Designing a minibinder for the acyl-CoA thioester hydrolase YbgC

The target is the acyl-CoA thioester hydrolase YbgC from Muribaculaceae.

Target sequence: MNIPEAKFEFHHRTPVQTRFNDVDMFGHLNNSVYMQFADLAKMHYFRQFMGGEFDPRRLGVVVANINCDFYAPAYIDDRLEVLTAVVSIANSSLVMEQRIIDERSQVKCICRTVMVGFNVATAQAEPISNQWRRDLSAYEGRELSK

Starting binder sequence: SKYDGMSMEELWEKIRELADKASPELKAFVDYVRSFKNDEKYFKEAAEFILEALENKNYRLAFFYLSIILMRAYSQ

The two are predicted to dock like this:
Amino acid sequence: MNIPEAKFEFHHRTPVQTRFNDVDMFGHLNNSVYMQFADLAKMHYFRQFMGGEFDPRRLGVVVANINCDFYAPAYIDDRLEVLTAVVSIANSSLVMEQRIIDERSQVKCICRTVMVGFNVATAQAEPISNQWRRDLSAYEGRELSK
Amino acid sequence: SKYDGMSMEELWEKIRELADKASPELKAFVDYVRSFKNDEKYFKEAAEFILEALENKNYRLAFFYLSIILMRAYSQ
Repeated sequence: MNIPEAKFEFHHRTPVQTRFNDVDMFGHLNNSVYMQFADLAKMHYFRQFMGGEFDPRRLGVVVANINCDFYAPAYIDDRLEVLTAVVSIANSSLVMEQRIIDERSQVKCICRTVMVGFNVATAQAEPISNQWRRDLSAYEGRELSK
Repeated sequence: SKYDGMSMEELWEKIRELADKASPELKAFVDYVRSFKNDEKYFKEAAEFILEALENKNYRLAFFYLSIILMRAYSQ
């Protein structure tokens, strides 16, 4: 199975804890648990970006799409980490890639998420804020805007 | 954590209480997300992030965390 090469460096790692109820009857981590780990890692990632101007009538960014590819089973005793990076930022959306790896750096799962800037009052997409563009690009160490 | 031992319902009520202090829009969004079912273990972990953001008055981040939970509920 060919694992796609990452063309950028991951700067963010989130250790995650597996539990007995996370595995199926074959001892494999349930696919839904991979996605929950990825979600929690998104929360760890974005926690770093505190502050900025807040207008509750225009609230922010929503997850629009998640695609996950599964490359290898994980087991309850595996020590897993989620690697998280923002890959690119378009006008009203950004793309995030996450990889779930074990202690031997074997890739279990790759998730790609599209997030969309969103105005609650109009229910319409909005441009990704310039603050986020700057903060994310600085954290990732490269220009993310397309 | 200071939210250890709270039930899902107690956590939702605390989230709603803090969101109400921020705006009617955020409170309404909390109520909307709350109407969907989520895994209890997952929700309790996510609620820690949501409560931390709300207590620090980082309402943009709280809204973002809530949107992650909402998307997870749609995919279940």

All structures and outcomes here are computed predictions, and none comes from an experiment.

The first mutant, E52W+N56L+L61W, ranks far worse than the starting design, and no reliable complex is predicted. Binder Glu52 forms a salt bridge with target Arg47, which tryptophan cannot keep. Binder Leu61 rests against target Phe46, where a much larger ring may not fit, while binder Asn56 only grazes target Met50.

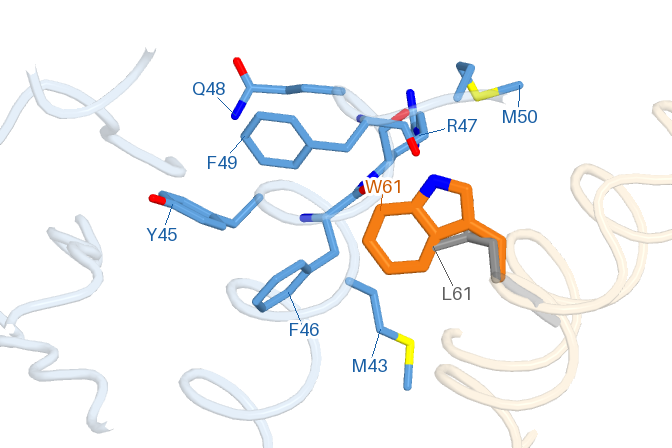
L61W overlaid on the earlier pose near target Phe46 and Met50, with the old side chain gray, the new one orange and target residues blue. Throughout, dashed lines are the polar contacts of just the one model drawn; the text counts only contacts that most of the models share.

K41H+R72W also ranks far worse. Binder Lys41 pairs with target Asp22, and Arg72, on the binder's fourth helix, pairs with target Asp39 while lying against Met35. Histidine is mostly neutral and tryptophan is uncharged, so losing these salt bridges may be why the placement becomes uncertain.

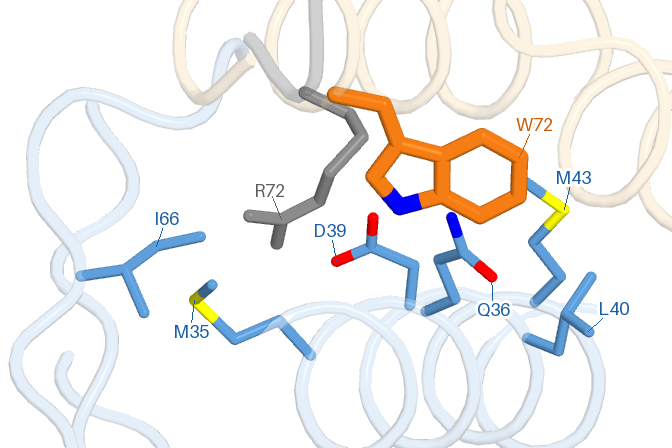
R72W overlaid on the earlier pose near target Met35 and Asp39.

With R60F+F64I, the ranking drops sharply and the binder has no dependable position. Binder Arg60 lies against target Phe54 and Trp132, and binder Phe64 meets the hydrophobic patch of target Phe46, Val61 and Met115. Isoleucine branches close to the backbone and may fill that space poorly, though either replacement could be responsible.

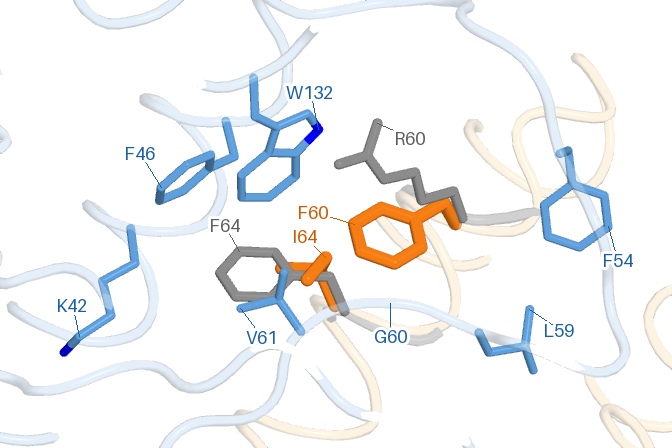
R60F and F64I overlaid on the earlier pose near target Phe46, Phe54 and Trp132.

D39R+Y42N+F64V ranks far worse, again without a trustworthy complex. Tyr42, on the binder's third helix, covers target Gln36 and Leu40 and hydrogen-bonds to target Asp39. Asparagine there and valine at 64 both remove an aromatic ring, probably leaving gaps. The binder's own Asp39, in a loop, only brushes the target.

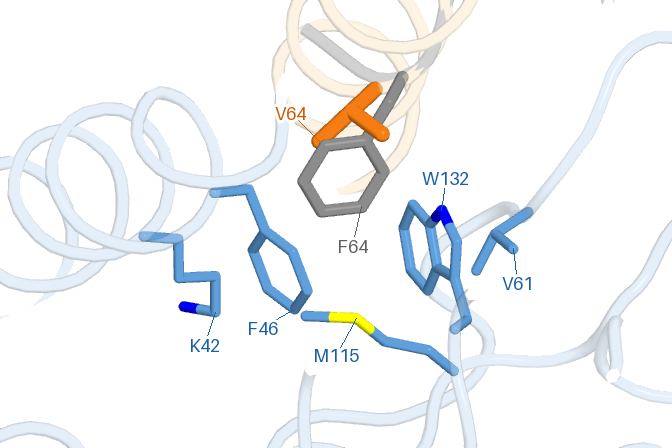
F64V overlaid on the earlier pose near target Phe46, Val61 and Met115.

A46D+F63I falls far below the start. Binder Ala46 sits against target Met43, a hydrophobic setting where a charge would be costly. Binder Phe63 spreads over target Leu59, Val62 and Val120, and isoleucine offers less surface. With no convincing model of the mutant, both explanations remain inferences.

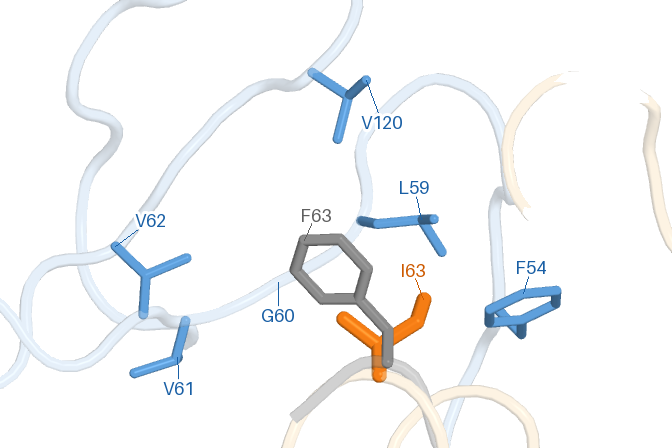
F63I overlaid on the earlier pose near target Leu59, Val62 and Val120.

Y59F+R60M+Q76N ranks far worse and cannot be placed with confidence. Binder Tyr59 and Arg60 both touch target Phe54, and the terminal Gln76 hardly reaches the target. These replacements preserve much of the original shape, so the contacts do not explain so large a drop.

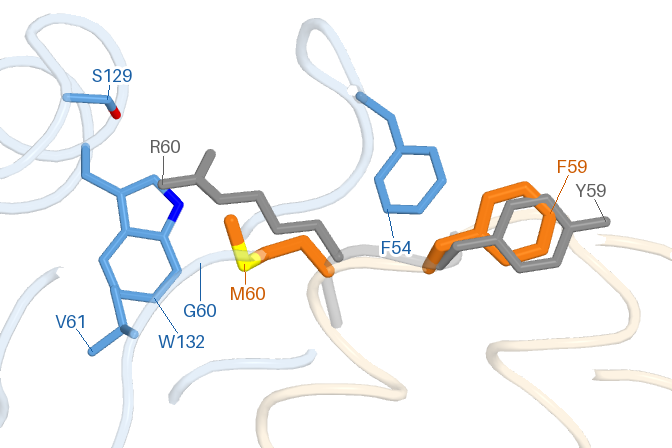
Y59F and R60M overlaid on the earlier pose near target Phe54 and Trp132.

For L26W+A46Y, the result is a far worse ranking and an unresolved complex. Binder Leu26 only skims target Leu59, but tyrosine at 46 puts a large ring where a methyl group meets target Met43. Alongside the aspartate mutant, this suggests that position 46 has little room, though neither replacement is tested alone.

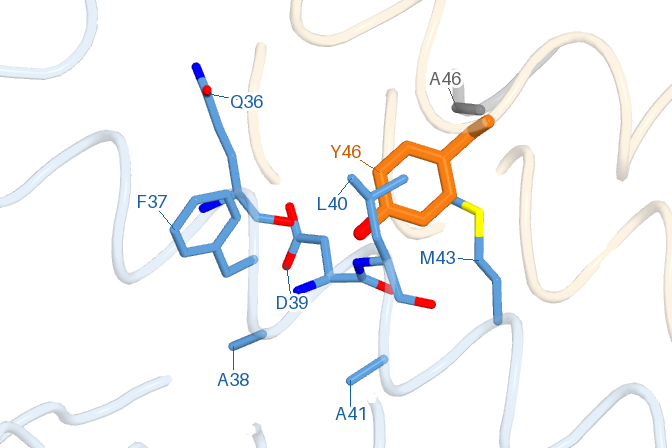
A46Y overlaid on the earlier pose near target Leu40 and Met43.

E45R+F49Y ranks far worse too, with its placement in doubt. Binder Glu45 lies on target Leu40, and binder Phe49 nestles among target Met43, His44 and Arg47. Arginine may be repelled by nearby target arginines, or tyrosine's hydroxyl may be awkward to bury.

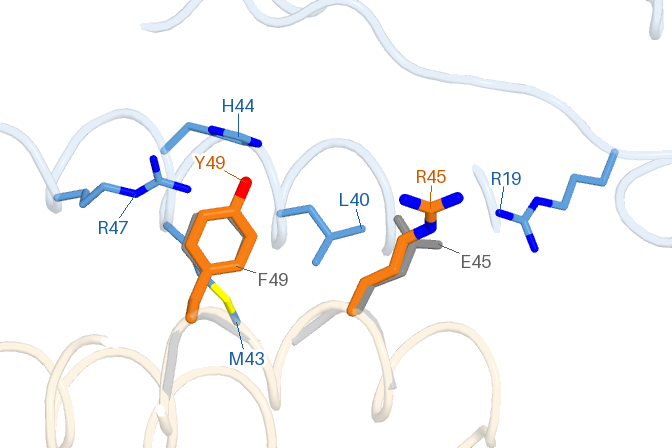
E45R and F49Y overlaid on the earlier pose near target Leu40, His44 and Arg47.

E25L+Y42T+L61R yields a much worse ranking and no credible complex. Binder Glu25 is peripheral. Threonine at 42 gives up the ring that reaches toward target Asp39, and arginine at 61 brings a charge to target Phe46. Either could plausibly disrupt the interface.

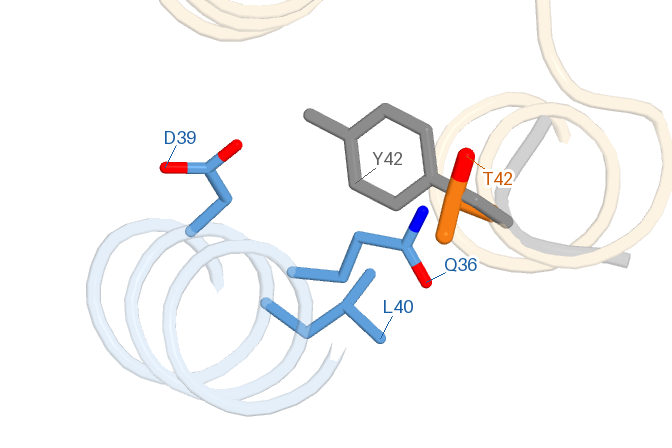
Y42T overlaid on the earlier pose near target Gln36, Asp39 and Leu40.

L61I+Y65F ranks better and becomes the best design so far. Binder Ile61 meets target Met50 and Trp132, where leucine touched Phe46. Binder Phe65 loses tyrosine's hydrogen bond to the backbone of target Met43, but keeps touching that residue and adds Phe46 and Arg47. Binder Glu52 and Ala53 also gain contact with target Met50, while binder Phe63 leaves target Leu59. Together, the replacements appear to trade a hydrogen bond for a better hydrophobic fit.

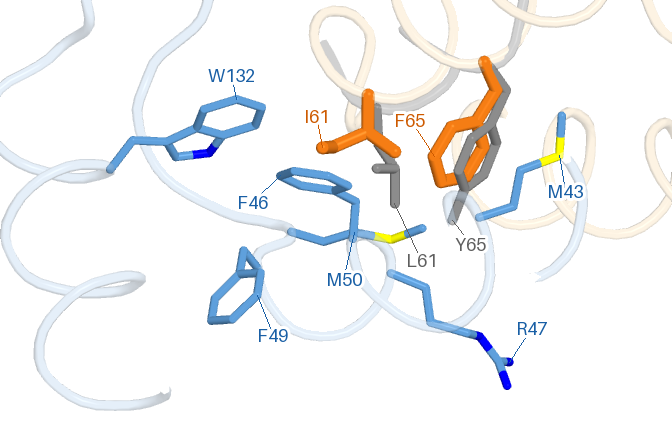
L61I and Y65F near target Met43, Phe46, Met50 and Trp132.

K41N+E52R ranks far worse than this new best, and its position is uncertain. Binder Lys41 now lies beside target Arg19 without its earlier salt bridge, so asparagine's effect is hard to read. Reversing the charge at 52 is the clearer suspect, since it would turn attraction to target Arg47 into repulsion.

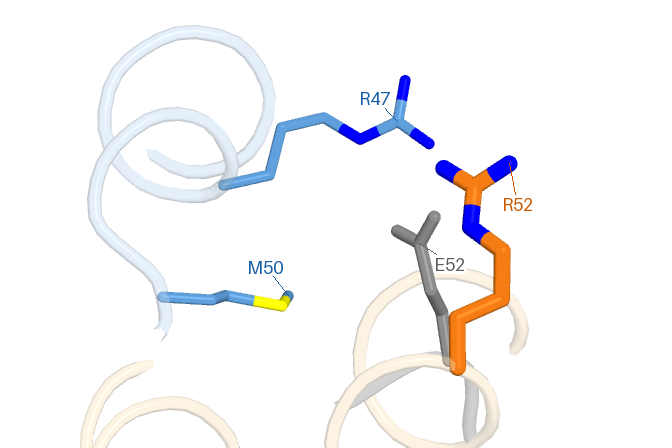
E52R overlaid on the earlier pose near target Arg47 and Met50.

R60G+F63Y+R72I drops far down the ranking, with no reliable fit. Glycine removes binder Arg60's current hydrogen bond to target Ser129 and may loosen the helix. Tyrosine adds a polar group near target Val62 and Val120, and isoleucine forfeits the salt bridge to target Asp39. Their effects cannot be separated.

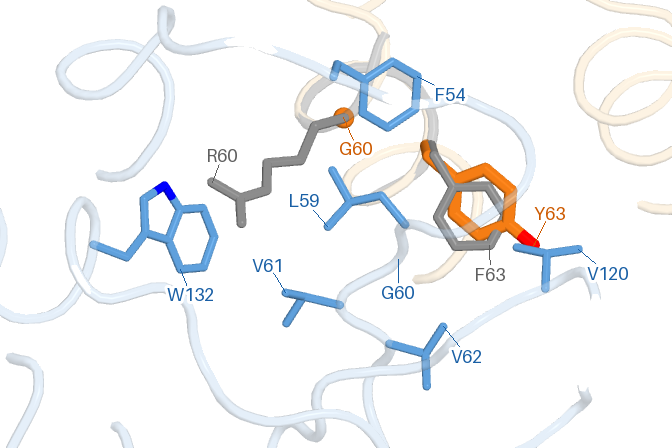
R60G and F63Y overlaid on the earlier pose near target Leu59, Val62 and Val120.

N58K+F64L ranks about level with the best design so far and is not kept. Binder Leu64 preserves the contacts with target Phe46, Val61 and Met115, so an aromatic ring seems unnecessary there. In the binder's loop, Lys58 still touches target Met50 but lacks asparagine's hydrogen bond to the Gly51 backbone. Contacts elsewhere shift with no net benefit.

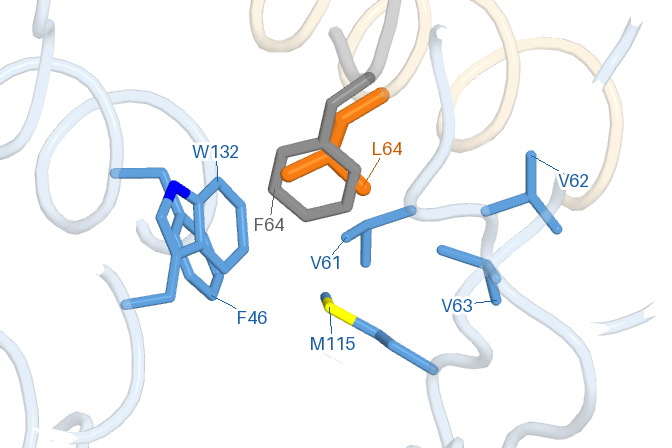
F64L near target Phe46, Val61 and Met115.

K41R+R60P ranks better, and both replacements are carried forward. Binder Arg41 restores the salt bridge to target Asp22 despite remaining near the positive Arg19. Binder Pro60 touches target Phe54, giving up arginine's contacts with Leu59 and Ser129. Proline is often tolerated at the start of a helix and may steady this one, but the gain could come from either replacement.

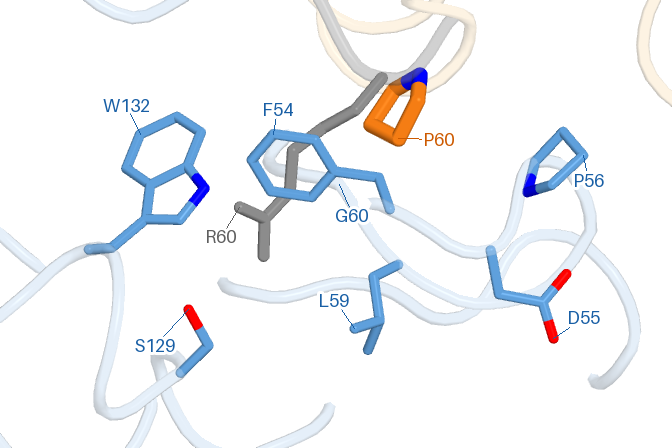
R60P near target Phe54, Leu59 and Ser129.

F64L+F65Q ranks far worse than the best design so far, leaving no dependable complex. Leucine at 64 was tolerated earlier, so suspicion falls on glutamine, which puts a polar amide where binder Phe65 meets target Met43 and Phe46.

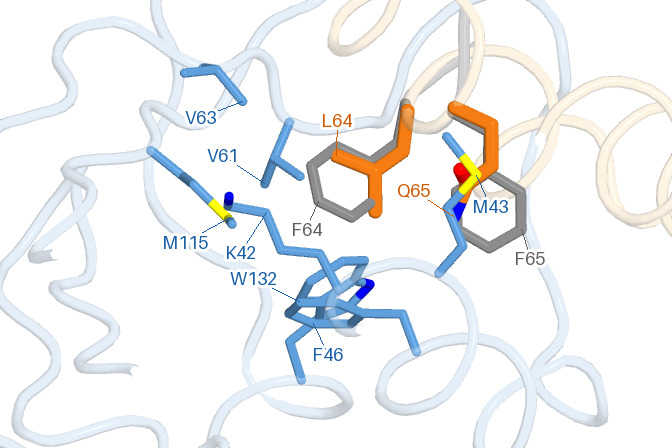
F64L and F65Q overlaid on the earlier pose near target Met43, Phe46 and Val61.

E25F+E45D+E52K likewise ranks far worse and is not confidently placed. Binder Glu25 only grazes target Arg57, and aspartate at 45 shortens the side chain lying on target Leu40. Lysine at 52 again sets a positive charge against target Arg47, the likeliest liability.

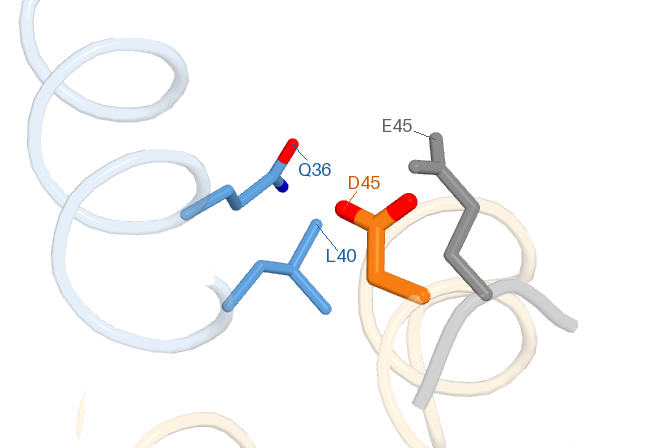
E45D overlaid on the earlier pose near target Gln36 and Leu40.

N58K+F64L+Y74L ranks better and is kept. Binder Leu64 holds its hydrophobic patch and adds target Val62, while binder Lys58 stays against target Met50 and hydrogen-bonds to the Gly52 backbone. Target Arg58 gains contact with binder Tyr59 and a backbone hydrogen bond with binder Ala22. Binder position 74 has no steady target contact before or after. Since N58K+F64L was neutral earlier, the gain may depend on Leu74 acting indirectly, on the presence of Arg41 and Pro60, or on both.

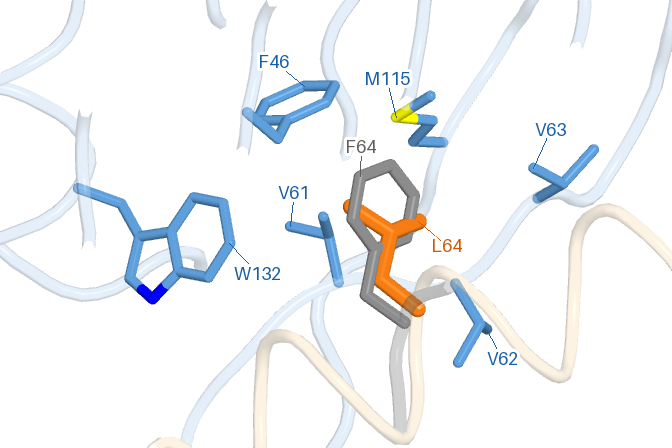
F64L near target Phe46, Val61, Val62 and Met115.

This mutant is the best overall. It carries K41R+N58K+R60P+L61I+F64L+Y65F+Y74L, ranks far better than the start and has a confidently predicted interface.

Final binder sequence: SKYDGMSMEELWEKIRELADKASPELKAFVDYVRSFKNDERYFKEAAEFILEALENKKYPIAFLFLSIILMRALSQ

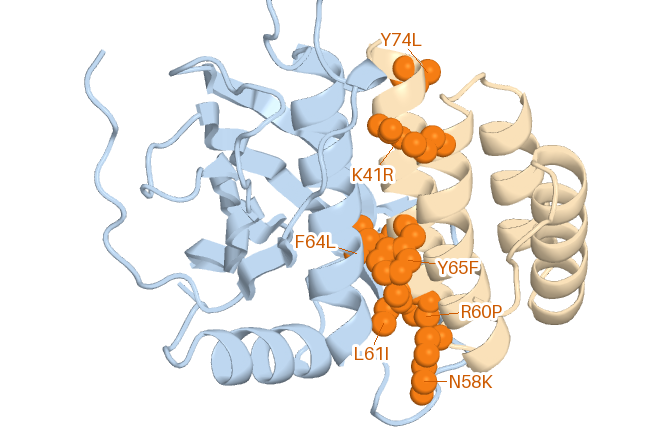
The final complex, with the target pale blue, the binder pale orange and side chains that differ from the start as orange spheres.

The predictions favor a hydrophobic face on the binder's fourth helix. Ile61 and Phe65 cover the region around target Met50, Leu64 meets target Phe46, Val61 and Met115, and Phe63 lies on target Val62, Phe118 and Val120. Binder Ile68 and Met71, never varied, extend this face. On the third helix, the favored design keeps aromatic Tyr42 and Phe49 and a small Ala46. Around these it places complementary charges: binder Arg41 with target Asp22, Glu52 with target Arg47, and Arg72 with target Asp39. Proline at binder position 60 and lysine at 58 suit the edge of the interface.

The predictions disfavor mutants with a positive charge at binder position 52, no charge at 72, a small side chain at 42, bulk or charge at 46 or 61, valine or isoleucine at 64, or glutamine at 65. Every mutant combines replacements, so these preferences are inferred from groups of changes.